The target is the head decoration protein.

Target sequence: MANLTNTNNDLGSVILQDAEFRDELLTLAGADTLLEGTILARSTASDKLVIFVKGGSTAGNGVPKAVLTYQVVAAGAGDVSVRAMVGGAVRKERLVIDADGDDSNVDAVVLDQLRDYGITSTDVQELNILDNA

Starting binder sequence: SEEFKRRFYRRAKIAERAYKKRVKGKGVNFMRLPKRVVNLIDQVGLSKEEILQFLENQKKRYKGYENYQIALEMIEELIEEFFQ

Co-folded model of the target and the binder:
Amino acid sequence: MANLTNTNNDLGSVILQDAEFRDELLTLAGADTLLEGTILARSTASDKLVIFVKGGSTAGNGVPKAVLTYQVVAAGAGDVSVRAMVGGAVRKERLVIDADGDDSNVDAVVLDQLRDYGITSTDVQELNILDNA
Amino acid sequence: SEEFKRRFYRRAKIAERAYKKRVKGKGVNFMRLPKRVVNLIDQVGLSKEEILQFLENQKKRYKGYENYQIALEMIEELIEEFFQ
């Protein structure tokens, strides 16, 4: 494969570069599996991370604050210790809104909010199109 | 088993086609739900009832998200049929 087509990463990483991490607790309502790239919010009720819900109005769950950079598996309800990405650059197409399972509803508002908290993004597929001259 | 997964995914693909006809706009990535169910069985060992509870928790978290609610209901029906 030529370098121009090397957009697939063996690790499937959402991280583009310069990732900053924080050890956090992620509160889950029950057993779950969460994809790498899942956007997280901060609960204003508990000060712990929760799953970001676009349009959410429960204790701040509608404001993106962090990103998972690996799969999380939880056996039941409770807090899971995570190393959450809180800064750096991500591949936009690898971001995940939990309900959608992909980045299809990651719009400019979500990206602006992530950038306000230090997480910038690039849509690698758009860059590949522009570079293909 | 791998045969179980293959049959489950085949039935889920049929449901995905029906899902695409029911939803307004793009809908969600339907196949994520059956993959999530299989992962919960393989990695956590959830029973049928625990899978149904997972689906109920998803319905509560995403109340008002109609396209996802449709997907959750369709997978619930598939689980009820497949885990007889």
């Amino acid at each position: 494969m030529a370098n121009l087509t090397n957009t697939n990463n063996d690790l499937g990483s959402v991280i583009l570069q310069d990732a900053e991490f924080r050890d956090e607790l992620l509160t889950l309502a029950g057993a779950d599996t969460l994809l790498e790239g899942t956007i997280l919010a901060r609960s204003t009720a508990s000060d712990k991370l929760v799953i970001f819900v676009k349009g959410g109005s429960t204790a701040g769950n509608g404001v993106p604050k962090a990103v998972l950079t690996y799969q999380v598996v939880a056996a039941g309800a409770g807090d899971v210790s995570v190393r959450a990405m809180v800064g750096g650059a991500v591949r936009k197409e690898r971001l995940v809104i939990d309900a959608d399972g992909d980045d299809s509803n990651v719009d400019a508002v979500v990206l602006d909010q992530l950038r306000d908290y230090g997480i910038t993004s690039t849509d690698v597929q758009e860059l590949n199109i522009l570079d293909n001259a | 088993s791998e045969e179980f997964k293959r049959r489950f995914y085949r039935r889920a693909k049929i449901a995905e086609r029906a899902y695409k006809k029911r939803v307004k706009g793009k809908g969600v990535n339907f196949m994520r739900l059956p993959k999530r169910v299989v992962n919960l069985i393989d990695q956590v060992g959830l029973s049928k009832e625990e899978i149904l509870q997972f689906l109920e928790n998803q319905k509560k978290r995403y109340k008002g998200y109609e396209n996802y609610q449709i997907a959750l209901e369709m997978i619930e029906e598939l689980i009820e049929e497949f885990f007889q």

All structures and all effects of mutation described here are inferred from computer predictions, not measured.

In the first trial, as a result of Lys26Glu, the binder is predicted to lose affinity toward the target. Binder Lys26 lies in a loop and only grazes target Ser104, as does the glutamate that replaces it. The contacts therefore do not explain the loss, although a charge reversal may be unwelcome near a surface rich in aspartates. The starting design remains the template, the best design so far, on which each new variant is built.

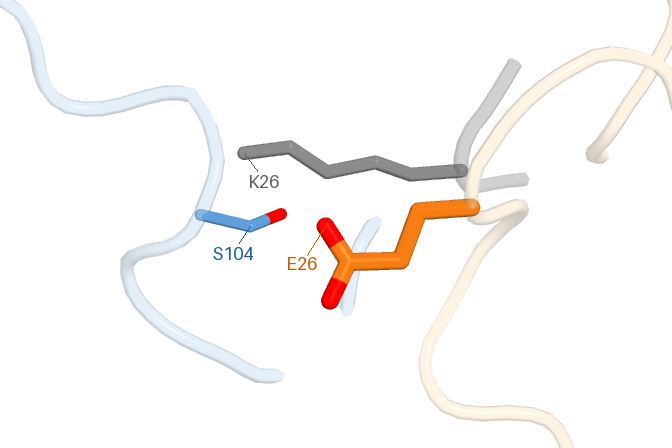
Lys26Glu beside target Ser104, with the old side chain in gray, the new one in orange and the target in blue. The close-ups each come from a single predicted structure, whose polar contacts are dashed; a bond that most other predictions lack is treated as absent in the text.

The second trial combines Gln58His with Ile75Met, and prediction places the pair above the template. Gln58, in binder helix 3, makes only glancing contact with target Asp32 and Asp98, whereas histidine forms a hydrogen bond to Asp32, a natural partner for a ring NH. Position 75, in helix 4, has no lasting target contact with either side chain. Elsewhere, binder Asn29 gains packing against target Gly101, and binder Gln43 loses its hydrogen bond to target Gln71. Both mutations enter the template.

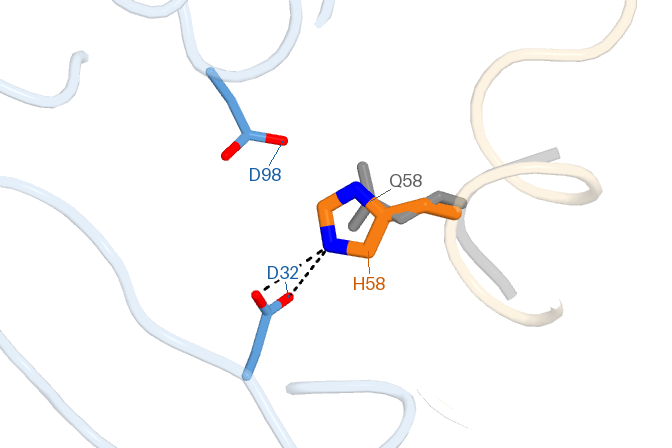
Gln58His with target Asp32 and Asp98.

Taken alone, the Arg11Lys variant of the third trial is expected to bind about as tightly as the template. Neither side chain at this helix 1 position maintains contact with the target, and the exchange preserves the positive charge, so the interface has little to respond to. The template keeps Arg11.

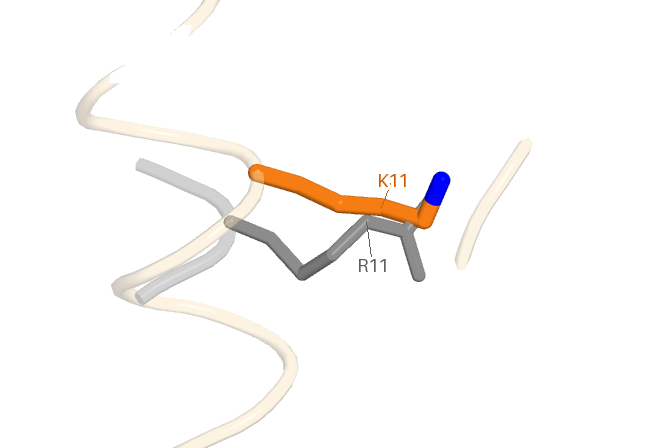
Arg11Lys, with no target residue near enough to be drawn.

With His58Glu, the fourth trial, a great deal of predicted affinity is lost. The variant cannot be placed reliably on the target, so its contacts are unknown. A plausible cause is that a hydrogen-bond partner of target Asp32 has become a carboxylate, which would repel both that residue and nearby target Asp98. His58 stays.

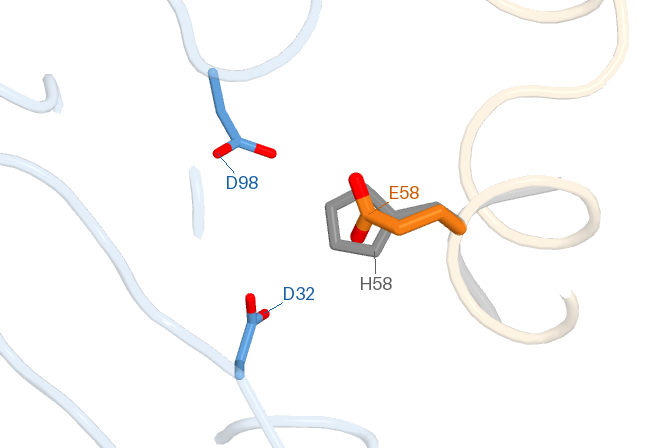
His58Glu with target Asp32 and Asp98.

Modelling of His58Gln in the fifth trial places it far below the template. The restored glutamine again merely brushes target Asp32 and Asp98, and the hydrogen bond disappears, along with the packing of binder Asn29 against target Gly101. Because Met75 is still present, this reversal isolates position 58 and points to histidine as the source of the second trial's gain. The template is unchanged.

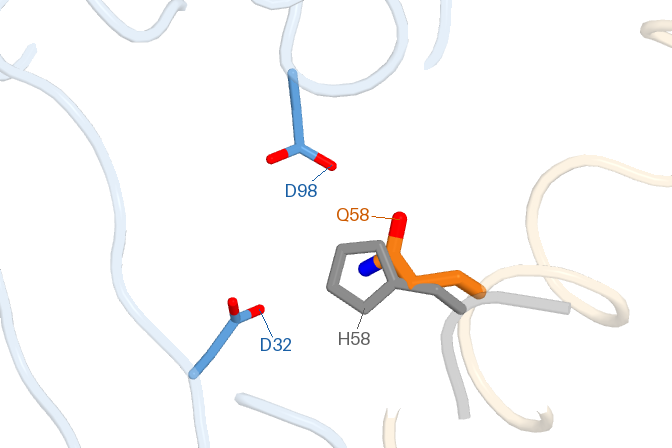
His58Gln with target Asp32 and Asp98.

Taken together, Leu40Val and Tyr68Gln in the sixth trial are predicted to give looser binding than the template. In binder helix 2, Leu40 rests against target Ala31 and Asp32, while the shorter valine meets Asp32 and Thr33. In helix 4, glutamine trades the tyrosine's packing against target Ala99 for a hydrogen bond to its backbone.

New contacts form with target Thr33 and Ile51, but binder Asn29 loses its hold on target Asp100 and Gly101, and binder Arg32 leaves target Leu35. These losses may outweigh the gains. Neither mutation is kept.

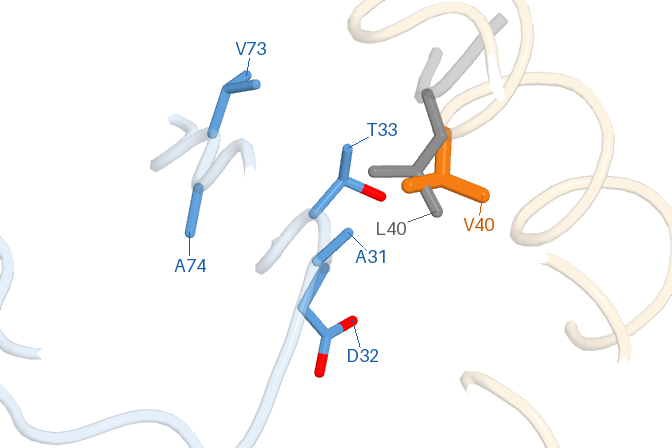
Leu40Val among target Ala31, Asp32, Thr33, Val73 and Ala74.

As a result of Asn29Leu and Tyr62Phe in the seventh trial, computed affinity falls sharply. In the template, binder loop residue Asn29 makes a backbone-to-backbone hydrogen bond with target Asp100 and lies against Gly101. Binder Tyr62, in helix 3, contacts target Val53, Asp98 and Ala99 and hydrogen-bonds to Asp98. Phenylalanine lacks the hydroxyl for that bond, and leucine might alter the loop's conformation, but no dependable complex emerges and the two effects cannot be separated. Both mutations are dropped.

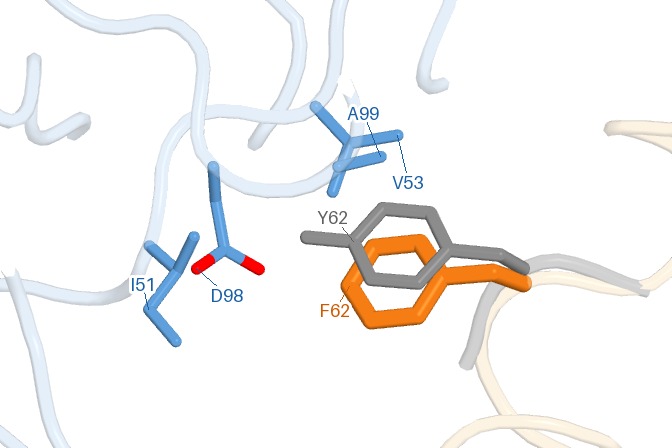
Tyr62Phe, laid onto the template's pose, with target Ile51, Val53, Asp98 and Ala99.

The eighth trial introduces Val28Phe and Val44Phe, and prediction puts the variant far below the template. Binder loop residue 28 shifts from target Asp100 to Ala99, while residue 44, in helix 2, extends its contact from target Ala75 to Val73 and Ala74 as well. Binder Asn57 gains a hydrogen bond to the backbone of target Ala29, but binder Asn29 and Arg32 lose the same contacts as in the sixth trial. The added bulk may disturb the seating of the binder, and both valines are retained.

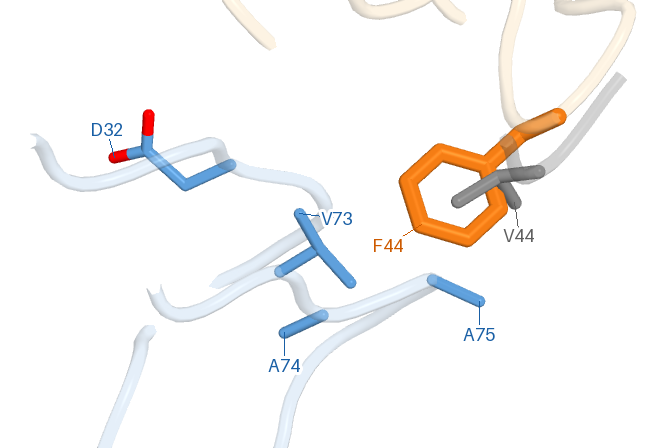
Val44Phe with target Asp32, Val73, Ala74 and Ala75.

The variant of the ninth trial, Lys26His with Tyr68Phe, is expected to bind much less tightly than the template. Histidine gives up the lysine's faint contacts with target Asp102 and Ser104, while phenylalanine lies against target Ala99 just as tyrosine does. Such small differences do not account for so large a drop. Removing a positive charge near an acidic surface may contribute, which would agree with the first trial, but so may removing the hydroxyl. The template stands.

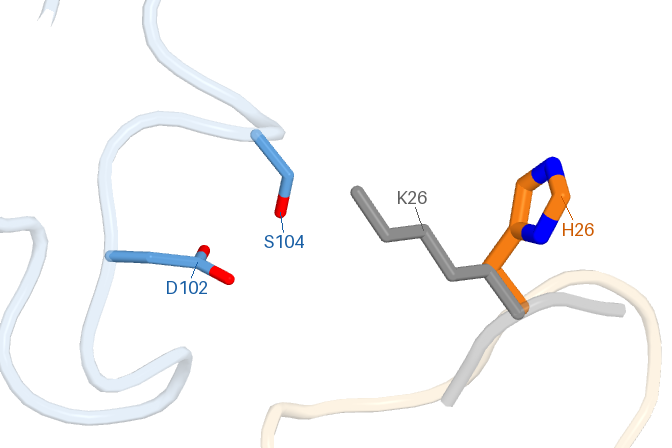
Lys26His with target Asp102 and Ser104.

Through Leu40Phe alone, in the tenth trial, much of the predicted affinity is lost. Leucine fits against target Ala31 and Asp32, whereas the phenylalanine variant finds no convincing position on the target. A rigid aromatic ring is probably too large for the space, and Leu40 remains.

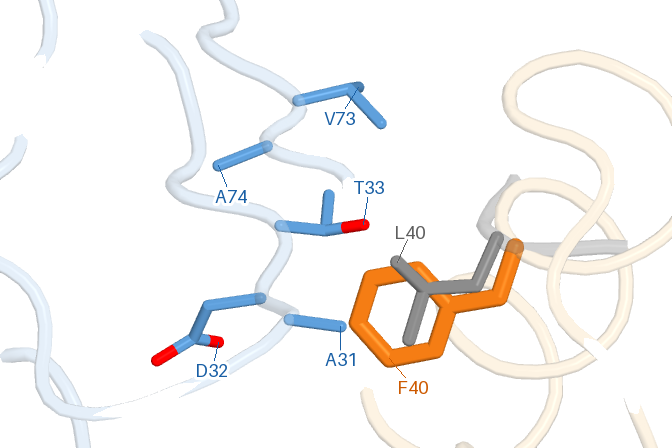
Leu40Phe, laid onto the template's pose, with target Ala31, Asp32, Thr33, Val73 and Ala74.

Modelling of Leu46Tyr in the eleventh trial ranks it far below the template. Binder Leu46, in the loop after helix 2, makes a nonpolar contact with target Ala31. With tyrosine the arrangement of the complex is uncertain, so crowding by the longer, hydroxyl-tipped side chain is only an inference. The leucine is kept.

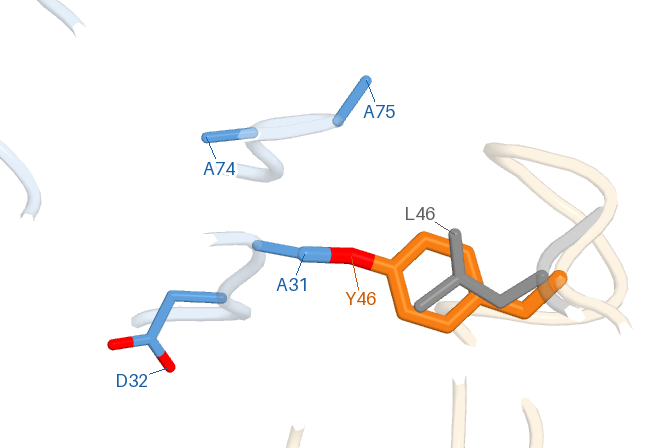
Leu46Tyr with target Ala31, Asp32, Ala74 and Ala75.

Taken together, Arg36Lys and Leu40Ala in the twelfth trial are predicted to weaken binding greatly. Binder Arg36, in helix 2, forms salt bridges with target Asp32 and Asp98, hydrogen-bonds to the backbones of Thr33 and Asp98, and lies against Thr33. Lysine preserves only the salt bridges, consistent with a single amino group being unable to match the spread of donors on a guanidinium. Alanine at position 40 no longer holds contact with the target. Either loss could be responsible, and neither mutation is adopted.

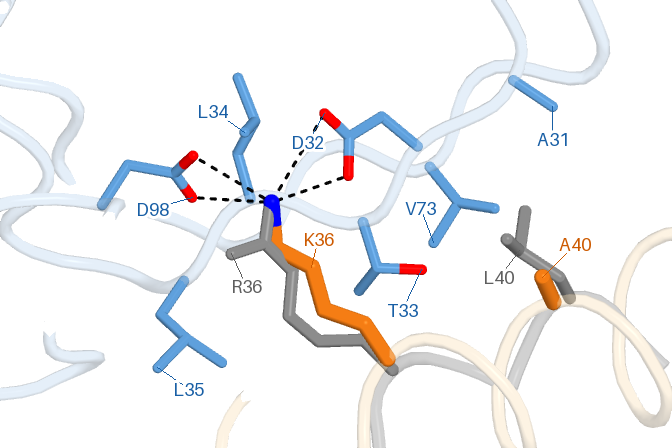
Arg36Lys and Leu40Ala with target residues including Ala31, Asp32, Thr33 and Asp98.

As a result of Phe54His and Arg61Asn, both in binder helix 3, modelled affinity declines in the thirteenth trial. Histidine keeps the ring contact with target Asp32 and adds a hydrogen bond to the backbone of Ala31. Asparagine, short and neutral, forfeits the arginine's salt bridges to target Asp32 and Asp98 and scarcely reaches Ala29. Binder Tyr62 also stops packing against Asp98. The new hydrogen bond apparently fails to compensate for the lost charge pairing, and the template stays as it is.

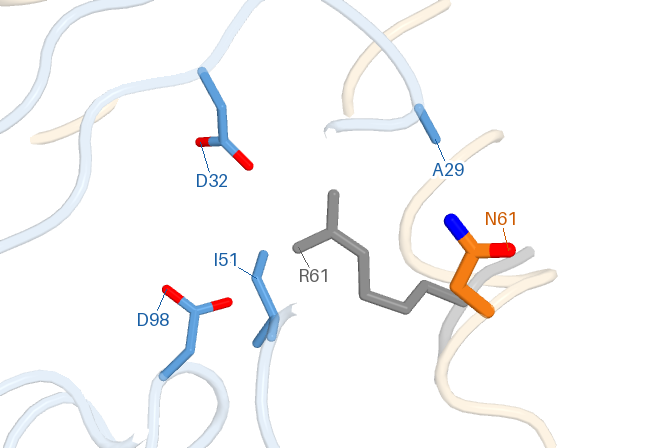
Arg61Asn with target Ala29, Asp32, Ile51 and Asp98.

The fourteenth trial pairs Asn39Ser with Leu40Phe, and prediction sets it far below the template. Binder Asn39, in helix 2, hydrogen-bonds to target Gln71 in the template, a distance that serine may be unable to span. The variant yields no trustworthy complex in which to check this. Since Leu40Phe has the same effect by itself, the trial says little about serine. Both mutations are discarded.

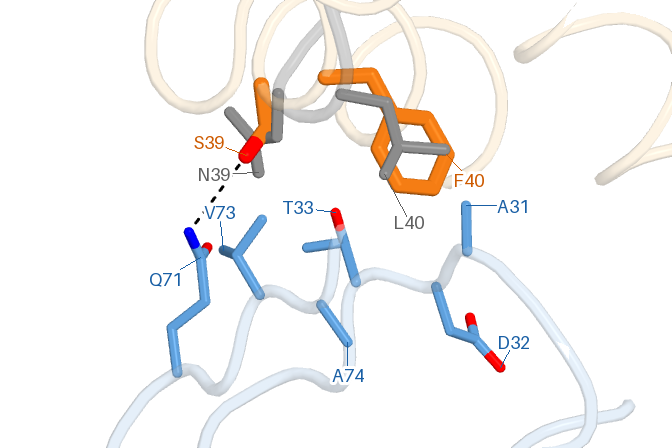
Leu40Phe and Asn39Ser with target residues including Ala31, Asp32, Thr33 and Gln71.

The variant of the fifteenth trial, Asp42Glu with Val44Ala, is expected to bind more tightly than the template. Both positions are in binder helix 2. Residue 42 has no persistent target contact before or after, and alanine at 44 rests on target Ala75 as valine does. A smaller side chain may sit more comfortably there, and both new residues generally favor helices more than those they replace, but the contacts neither explain the gain nor assign it to one mutation. Both are carried into the template.

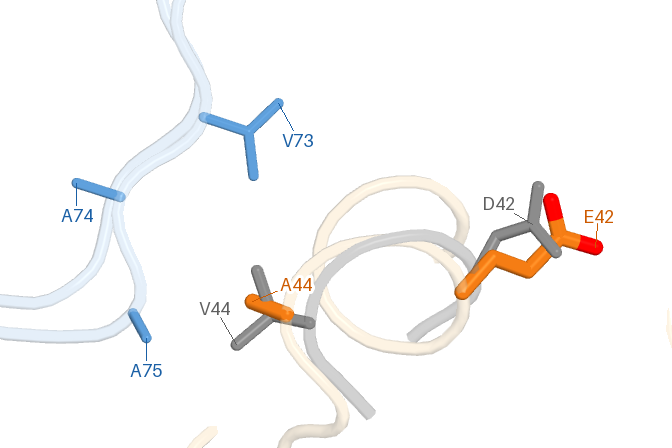
Val44Ala and Asp42Glu with target Val73, Ala74 and Ala75.

With Lys35Leu, the sixteenth trial, predicted affinity is gained. Binder Lys35, in helix 2, has no stable contact with the target, whereas the new leucine lightly touches the target's own Leu35. A nonpolar neighbor may suit that residue better than a charged one, although so slight a contact is at most a partial explanation. The mutation is kept.

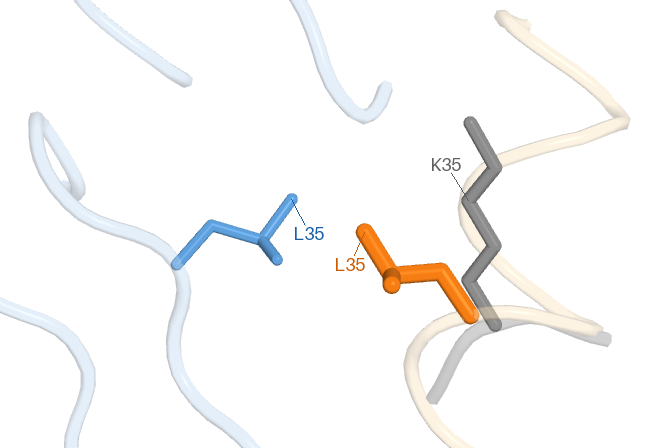
Binder mutation Lys35Leu beside target Leu35.

The best design overall carries Lys35Leu, Asp42Glu, Val44Ala, Gln58His and Ile75Met. It is predicted to bind far better than the starting design, and its interface is modelled with confidence.

Final binder sequence: SEEFKRRFYRRAKIAERAYKKRVKGKGVNFMRLPLRVVNLIEQAGLSKEEILQFLENHKKRYKGYENYQIALEMMEELIEEFFQ

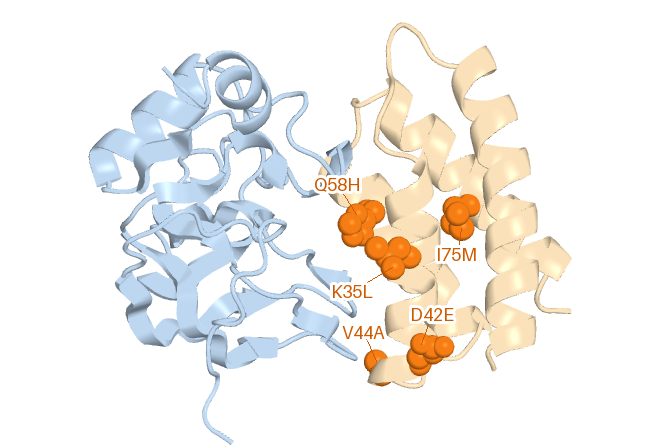
The whole final complex, with the target in pale blue, the binder in pale orange and the side chains that differ from the start as orange spheres.

The predictions favor a binder that surrounds target Asp32 and Asp98 with positive charges and hydrogen-bond donors. Binder Arg36 and Arg61 bridge both aspartates, His58 bonds to Asp32 while Phe54 rests against it, and Tyr62 bonds to Asp98. The evidence is most direct for histidine at 58, where glutamine and glutamate each fare far worse. Alongside this center, the target stretch from Ala99 to Asp102 is held by binder Val28, Asn29, Arg32, Tyr65 and Tyr68, and the favored designs preserve the backbone hydrogen bond from Asn29 to target Asp100.

Around target Ala31 and Ala75, the predictions favor aliphatic side chains of modest size: leucine at binder positions 40 and 46, and alanine at 44, the last tried only together with Glu42. Leucine is also preferred to lysine at binder position 35. The changes to avoid are aromatic rings at 40 and 46, acidic residues at 26 and 58 and, on the less direct evidence of paired mutations, added bulk at 28 and 44, smaller side chains at 40 and replacement of the arginines at 36 and 61.